Q: The target is ribosomal protein S18-alanine N-acetyltransferase from Candidatus Accumulibacter: MSAVLAPRVEMLRMGSGDIDEMLAIENRVHPFPWTRGNFLDSIASGYSAWGCRVTGELIGYCVLMIAVDEAHLLNLTVAEKRQGMGFGARVLSHAMRVARQAGALILWLEVRPSNGKALALYRNFGFRQVGVRRGYYQATDGAEDALVMKHDLAEVSA

The starting minibinder is: SDEDAAVRRDPRAGWARALLAALRAVLDATSPDDELSDGEKAALKAFLIGAHQALNRAVAEFPQYPRFVKEIGRQFRRLHSRFPPVLIPQ

In silico complex, binder last:
């Protein structure tokens, strides 16, 4: 058997034409998904949206707001059937690179305490909890707090 | 500081000074605990979209005023964090 080329993994900028693909994943993965309007508003705001495609198939994406020397990761999502394969780390690594290249010194995020996979991912990348926002997220039986986490992008090398 | 004085004197920065003032005014007039009407939520969302667009323009237009642009960015992030557009209903 001749050598088979490895699957092509690409991080590509997302635009309004990609929203339907992101929504298809978003609606399967999140109990309280972003709406079409949320994605449209993010594009209109000039936020950085990036998708991870494997041989053309969208398998993960992120939305990153950059405000000069601070950035905020607003959404990080991996398709349900592709979780646990390192794609979350690939998308997060790219978001951090984009933020750093834009001059951000701090990357902020919120995460549900109940989202153990995301928490583990963020901790493995050196994010640390610095606060709590009570009742920040919708939940089936009311609301769920958000953990506020940050990463100091300037600490990458010393 | 010398940059603060230069920004105050620069007529080309008037719109950016107005942006910073508007961000501060909204922050001063609101609280994270406020129950906003649907109209107030829509207006706030529209403001945040426009403000981020304007922030990007200020970054490009005023490289000579890095502290001023950073201050605009800081107030934008504070307001965005208080009322994230993604959590404001359609």

Where do they meet?

A: Binder helices 3 and 4 lie against the target's helix around D41 to S45, strand residues including M65, E70 and L74, and loops carrying Y47, V68 and Y136. Every structure and outcome here is computed, not measured.

Q: What do the binder substitutions R77I, R82Y and P85Q do?

A: In helix 4, R77 forms a salt bridge with target E70 and touches W108, R82 grazes R133, and P85 has no stable partner. The variant underperforms the start by a wide margin in silico. I77 meets target M65, A67 and E70, Y82 still grazes R133, and Q85 hydrogen-bonds to Y136's backbone. Losing the salt bridge may hurt, though the substitutions cannot be separated.

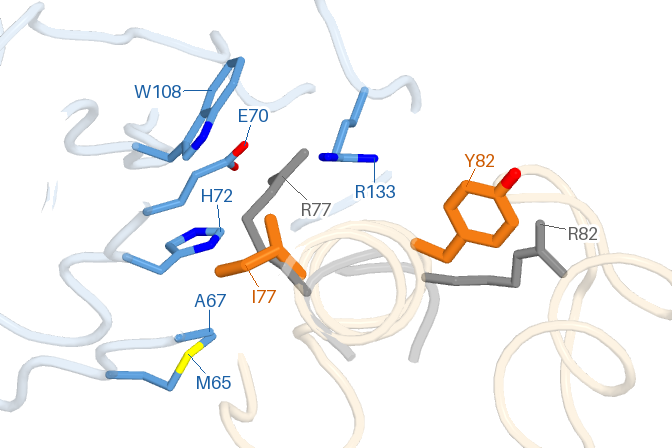
R77I and R82Y near target M65, E70, W108 and R133, with old side chains gray, new ones orange and target residues blue. Each close-up shows one of several predicted models, with close polar atoms joined by dashes; only those that persist from model to model count as bonds in the text.

Q: And K70A, G73A and V86N, also in helix 4?

A: K70 touches target D69, G73 skims A67 and V68, and V86 has no regular contact. Together they fall far behind in silico. A73 reaches target V68 and N86's backbone bonds to N38, but A70 loses D69. Removing a positive charge near an acid could contribute.

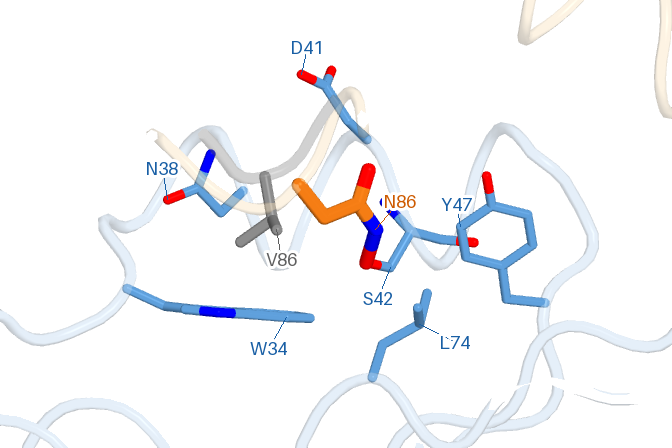
V86N with target W34, N38, D41 and Y47.

Q: What about S1D?

A: S1, at the binder's N-terminus, makes no lasting target contact. The prediction is essentially unchanged. D1 finds no partner either, and the start remains the working design.

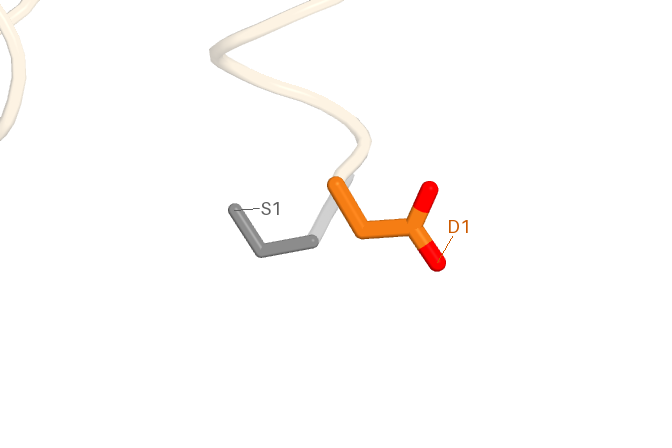
S1D, with no target residue close enough to draw.

Q: How do L55F, V86I and L87M fare?

A: L55, in helix 3, rests against target A67 and V68, while V86 and L87 lack steady partners. This set underperforms badly in silico. F55 keeps those neighbors, I86 brushes target N38 and M87 meets Y47, but binder H52 loses M65 and its bond to I66's backbone. The added bulk may unseat helix 3.

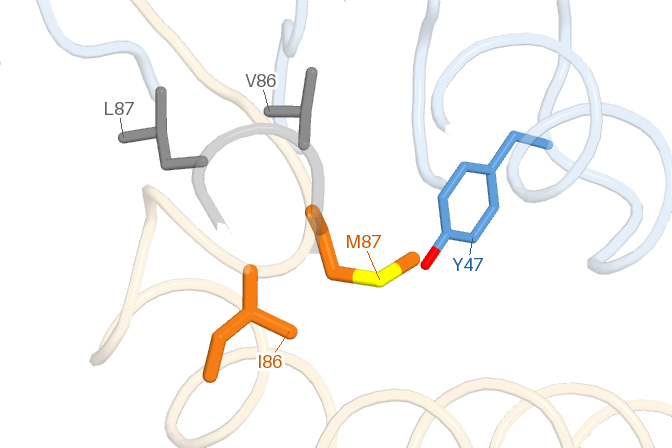
L87M and V86I with target Y47, the old binder laid onto the new pose.

Q: What happens with I49E?

A: I49, in helix 3, lies against target D41 and A44. The variant underperforms in silico. E49 puts a negative charge close to D41, so repulsion probably replaces useful packing.

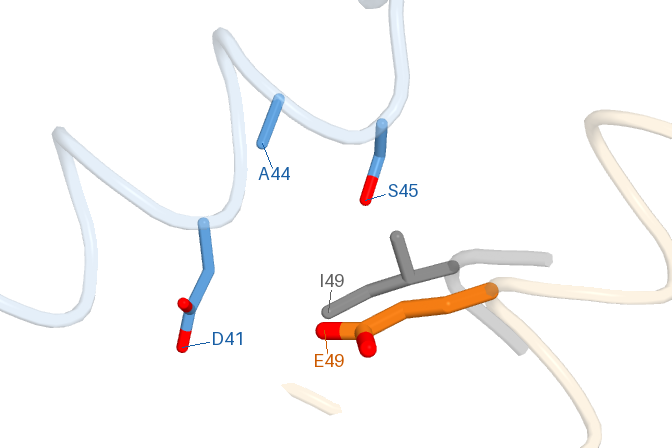
I49E beside target D41, A44 and S45.

Q: And Q53A, a helical turn along?

A: Q53 hydrogen-bonds to target A44's backbone. In silico, alanine underperforms glutamine. A53 holds no contact, and binder I49 also loses A44, suggesting that the bond helps keep the two helices together.

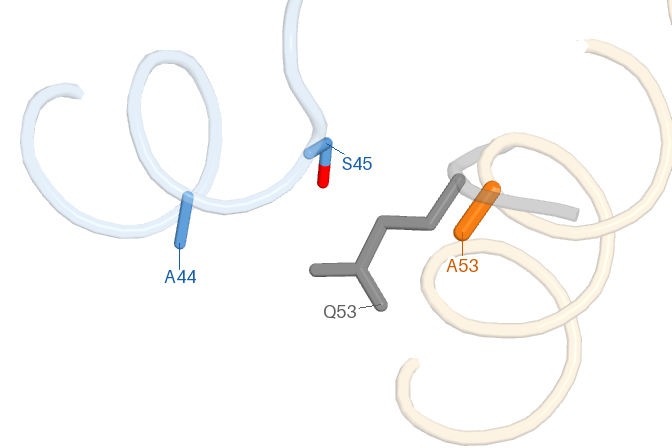
Q53A beside target A44 and S45.

Q: What comes of G73R, R77D and L87F?

A: G73 skims target A67 and V68, R77 pairs with E70, and L87 has no consistent partner. The combination underperforms severely in silico. Its placement is too uncertain to read contacts from. An acid facing target E70 or crowding at binder position 73 could be responsible.

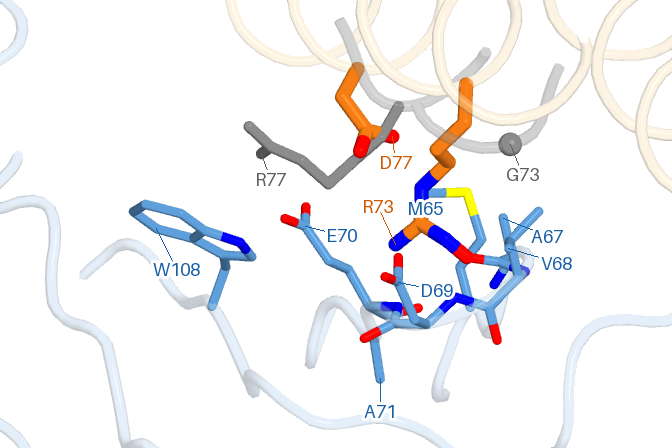
G73R and R77D near target A67, V68, D69 and E70.

Q: What does F76L do?

A: F76, in helix 4, sits against target M65. The substitution underperforms in silico. L76 only grazes that methionine, and new contacts elsewhere do not compensate. A broad aromatic ring likely covers it better.

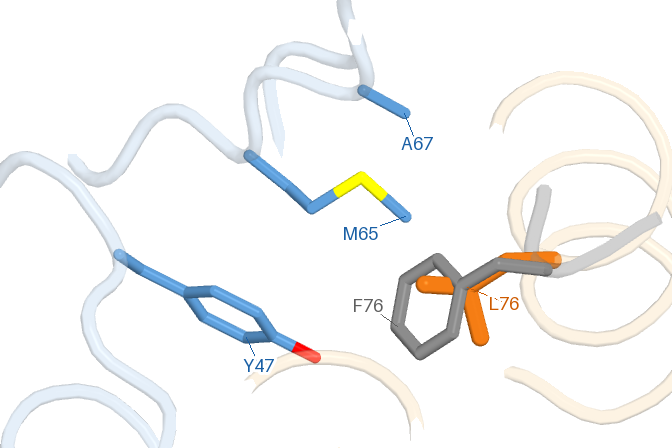
F76L with target Y47, M65 and A67.

Q: How about A58V?

A: A58, in helix 3, has no stable target contact. This variant outperforms the start in silico and becomes the working design. V58 has no partner either, but binder Q53 now touches S45, N56 bonds to G46's backbone and R77 to A67's, while contacts with target D69, W108 and L74 drop away. Valine may adjust how the helices sit, an indirect effect the contacts cannot establish.

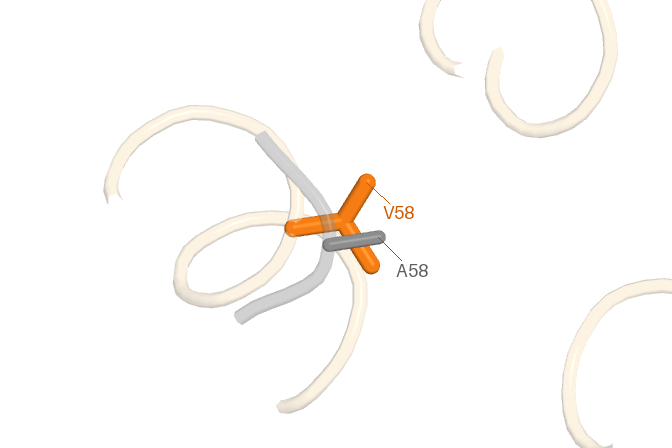
A58V, with no target residue near enough to show.

Q: And Q90F?

A: Q90, ending the binder's tail, touches target Y137 and bonds backbone to backbone with Q138. In silico, the variant trails the working design by a long way. F90 meets target W34, L74 and Y137, but the Q138 bond goes, as does binder N56's bond to G46. The ring may draw the tail toward a hydrophobic patch at the expense of the wider fit.

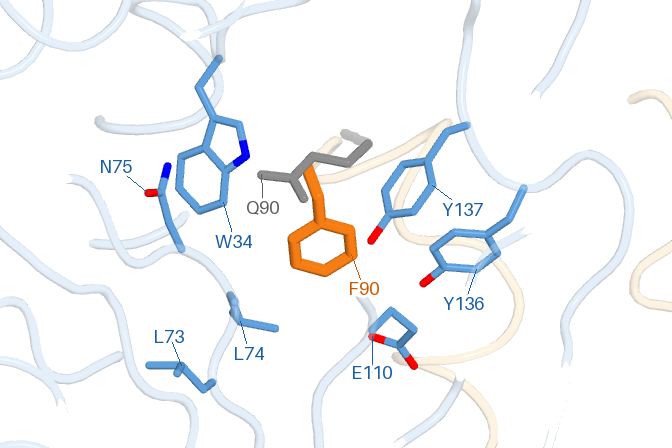
Q90F among target W34, L74, Y136 and Y137.

Q: What about F76Y, S81R and P84R?

A: Along helix 4, F76 covers target M65, S81's backbone bonds to R133, and P84 touches R133 and Y136. The trio outperforms the working design in silico and is carried forward. Y76 keeps M65 and hydrogen-bonds to target Y47. R84 forms a salt bridge with E110, bonds to Y136 and touches H72, while R81 keeps the backbone bond. Both arginines sit near the target's positive R133, and binder K45 loses its bridge to D41. The new polar pairings plausibly outweigh these costs, but no substitution earns the credit alone.

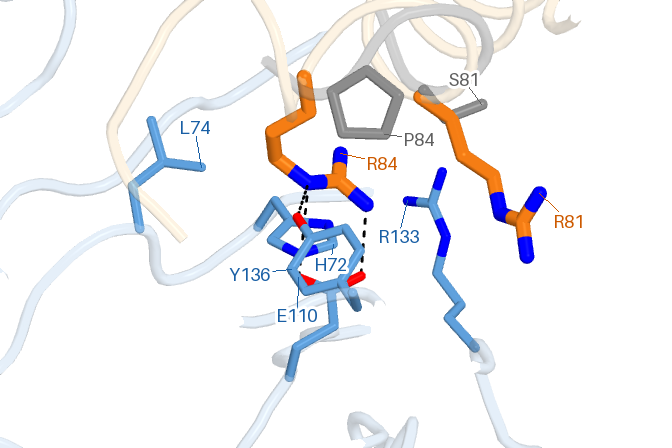
P84R and S81R with target H72, E110, R133 and Y136.

Q: What does R81Q change?

A: R81 lies against target R133, like charges close together, and bonds to it through the backbone. The variant runs about level in silico, so R81 stays. Q81 keeps the bond without the charge, suggesting that arginine is not essential here.

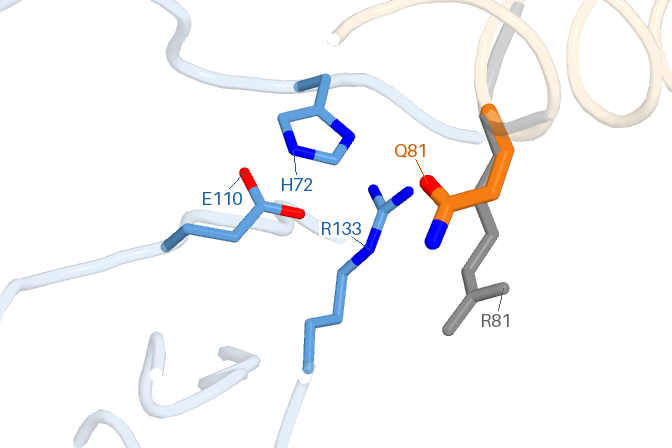
R81Q near target H72, E110 and R133.

Q: And L55N, Y76D and R84K?

A: L55 contacts target A67 and V68, Y76 engages M65 and Y47, and R84 reaches H72, E110 and Y136. A large drop follows in silico. No reliable arrangement emerges, so new contacts are unknown. Polar groups at binder positions 55 and 76 probably suit their nonpolar neighbors poorly, and lysine may not reproduce arginine's bonds.

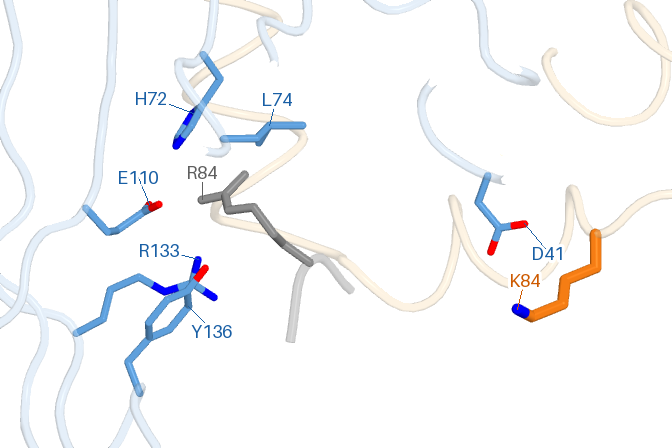
R84K near target H72, E110 and Y136, the variant laid onto the earlier design's pose.

Q: What happens with R77N?

A: R77 now forms salt bridges with target D69 and E70 and bonds to A67's backbone. Asparagine underperforms it in silico. N77 keeps the backbone bond and touches E70, but cannot form salt bridges. This points to positive charge mattering here, consistent with the isoleucine and aspartate variants.

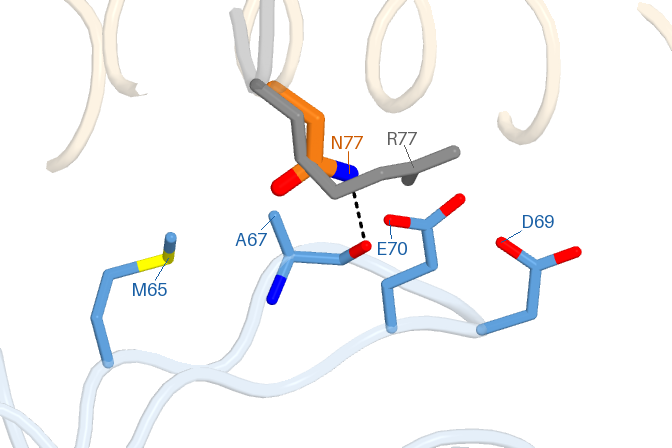
R77N beside target A67, D69 and E70.

Q: How do I49L, H80Y and R84Y fare?

A: I49 touches target D41 and A44. H80, in helix 4, bonds to Y47 and contacts M65 and L74, while R84 pairs with E110 and Y136. The set underperforms in silico. L49 meets target A44 and S45, Y80 keeps its neighbors without the Y47 bond, and Y84 touches L74 and Y136 without the salt bridge. Trading polar pairings for packing may be the cost, though the individual effects are unresolved.

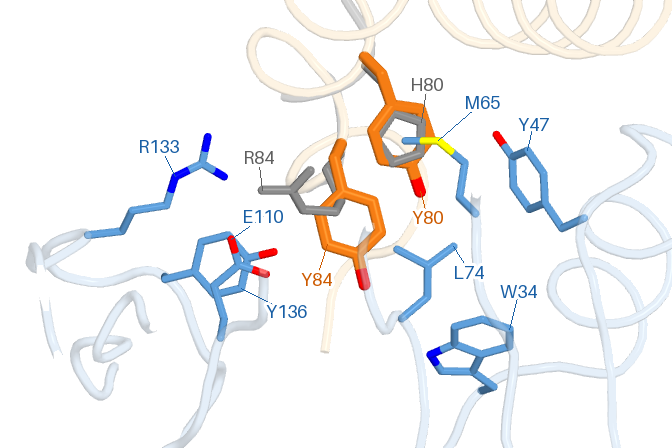
R84Y and H80Y with target Y47, M65, L74, E110 and Y136.

Q: Which design comes out best overall?

A: The one carrying A58V, F76Y, S81R and P84R. It far outperforms the start in silico, with a confidently predicted interface.

Its sequence is: SDEDAAVRRDPRAGWARALLAALRAVLDATSPDDELSDGEKAALKAFLIGAHQALNRVVAEFPQYPRFVKEIGRQYRRLHRRFRPVLIPQ

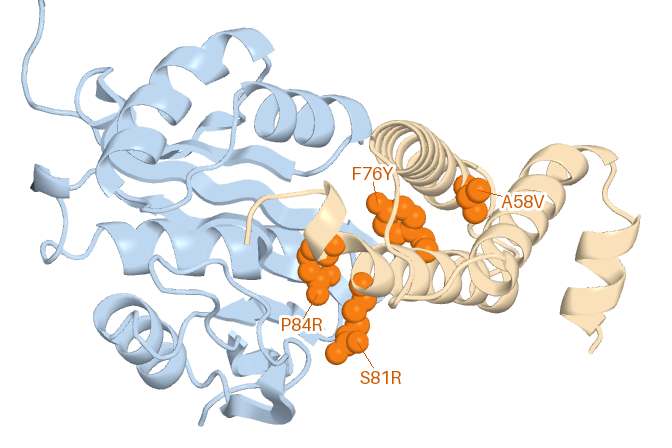
The whole final complex, target pale blue and binder pale orange, with side chains that differ from the start as orange spheres.

Q: What does this target want from a binder?

A: On helix 3, the predictions favor nonpolar I49 against target A44, Q53 bonding to that residue's backbone, and valine at 58, which seems to act indirectly. Binder H52, never substituted, bonds to the backbone of target S45 and I66.

On helix 4, they favor an aromatic ring at 76 over target M65 and a positive side chain at 77 facing D69 and E70. With less certainty, since these were changed only in groups, they favor binder L55 against V68, H80 and Y76's hydroxyl bonding to Y47, and R84 reaching E110 and Y136. Position 81 accepts arginine or glutamine.

They disfavor an acid beside target D41, leucine at 76, loss of the charge at 77, and phenylalanine in place of Q90, whose backbone ties the tail to target Q138.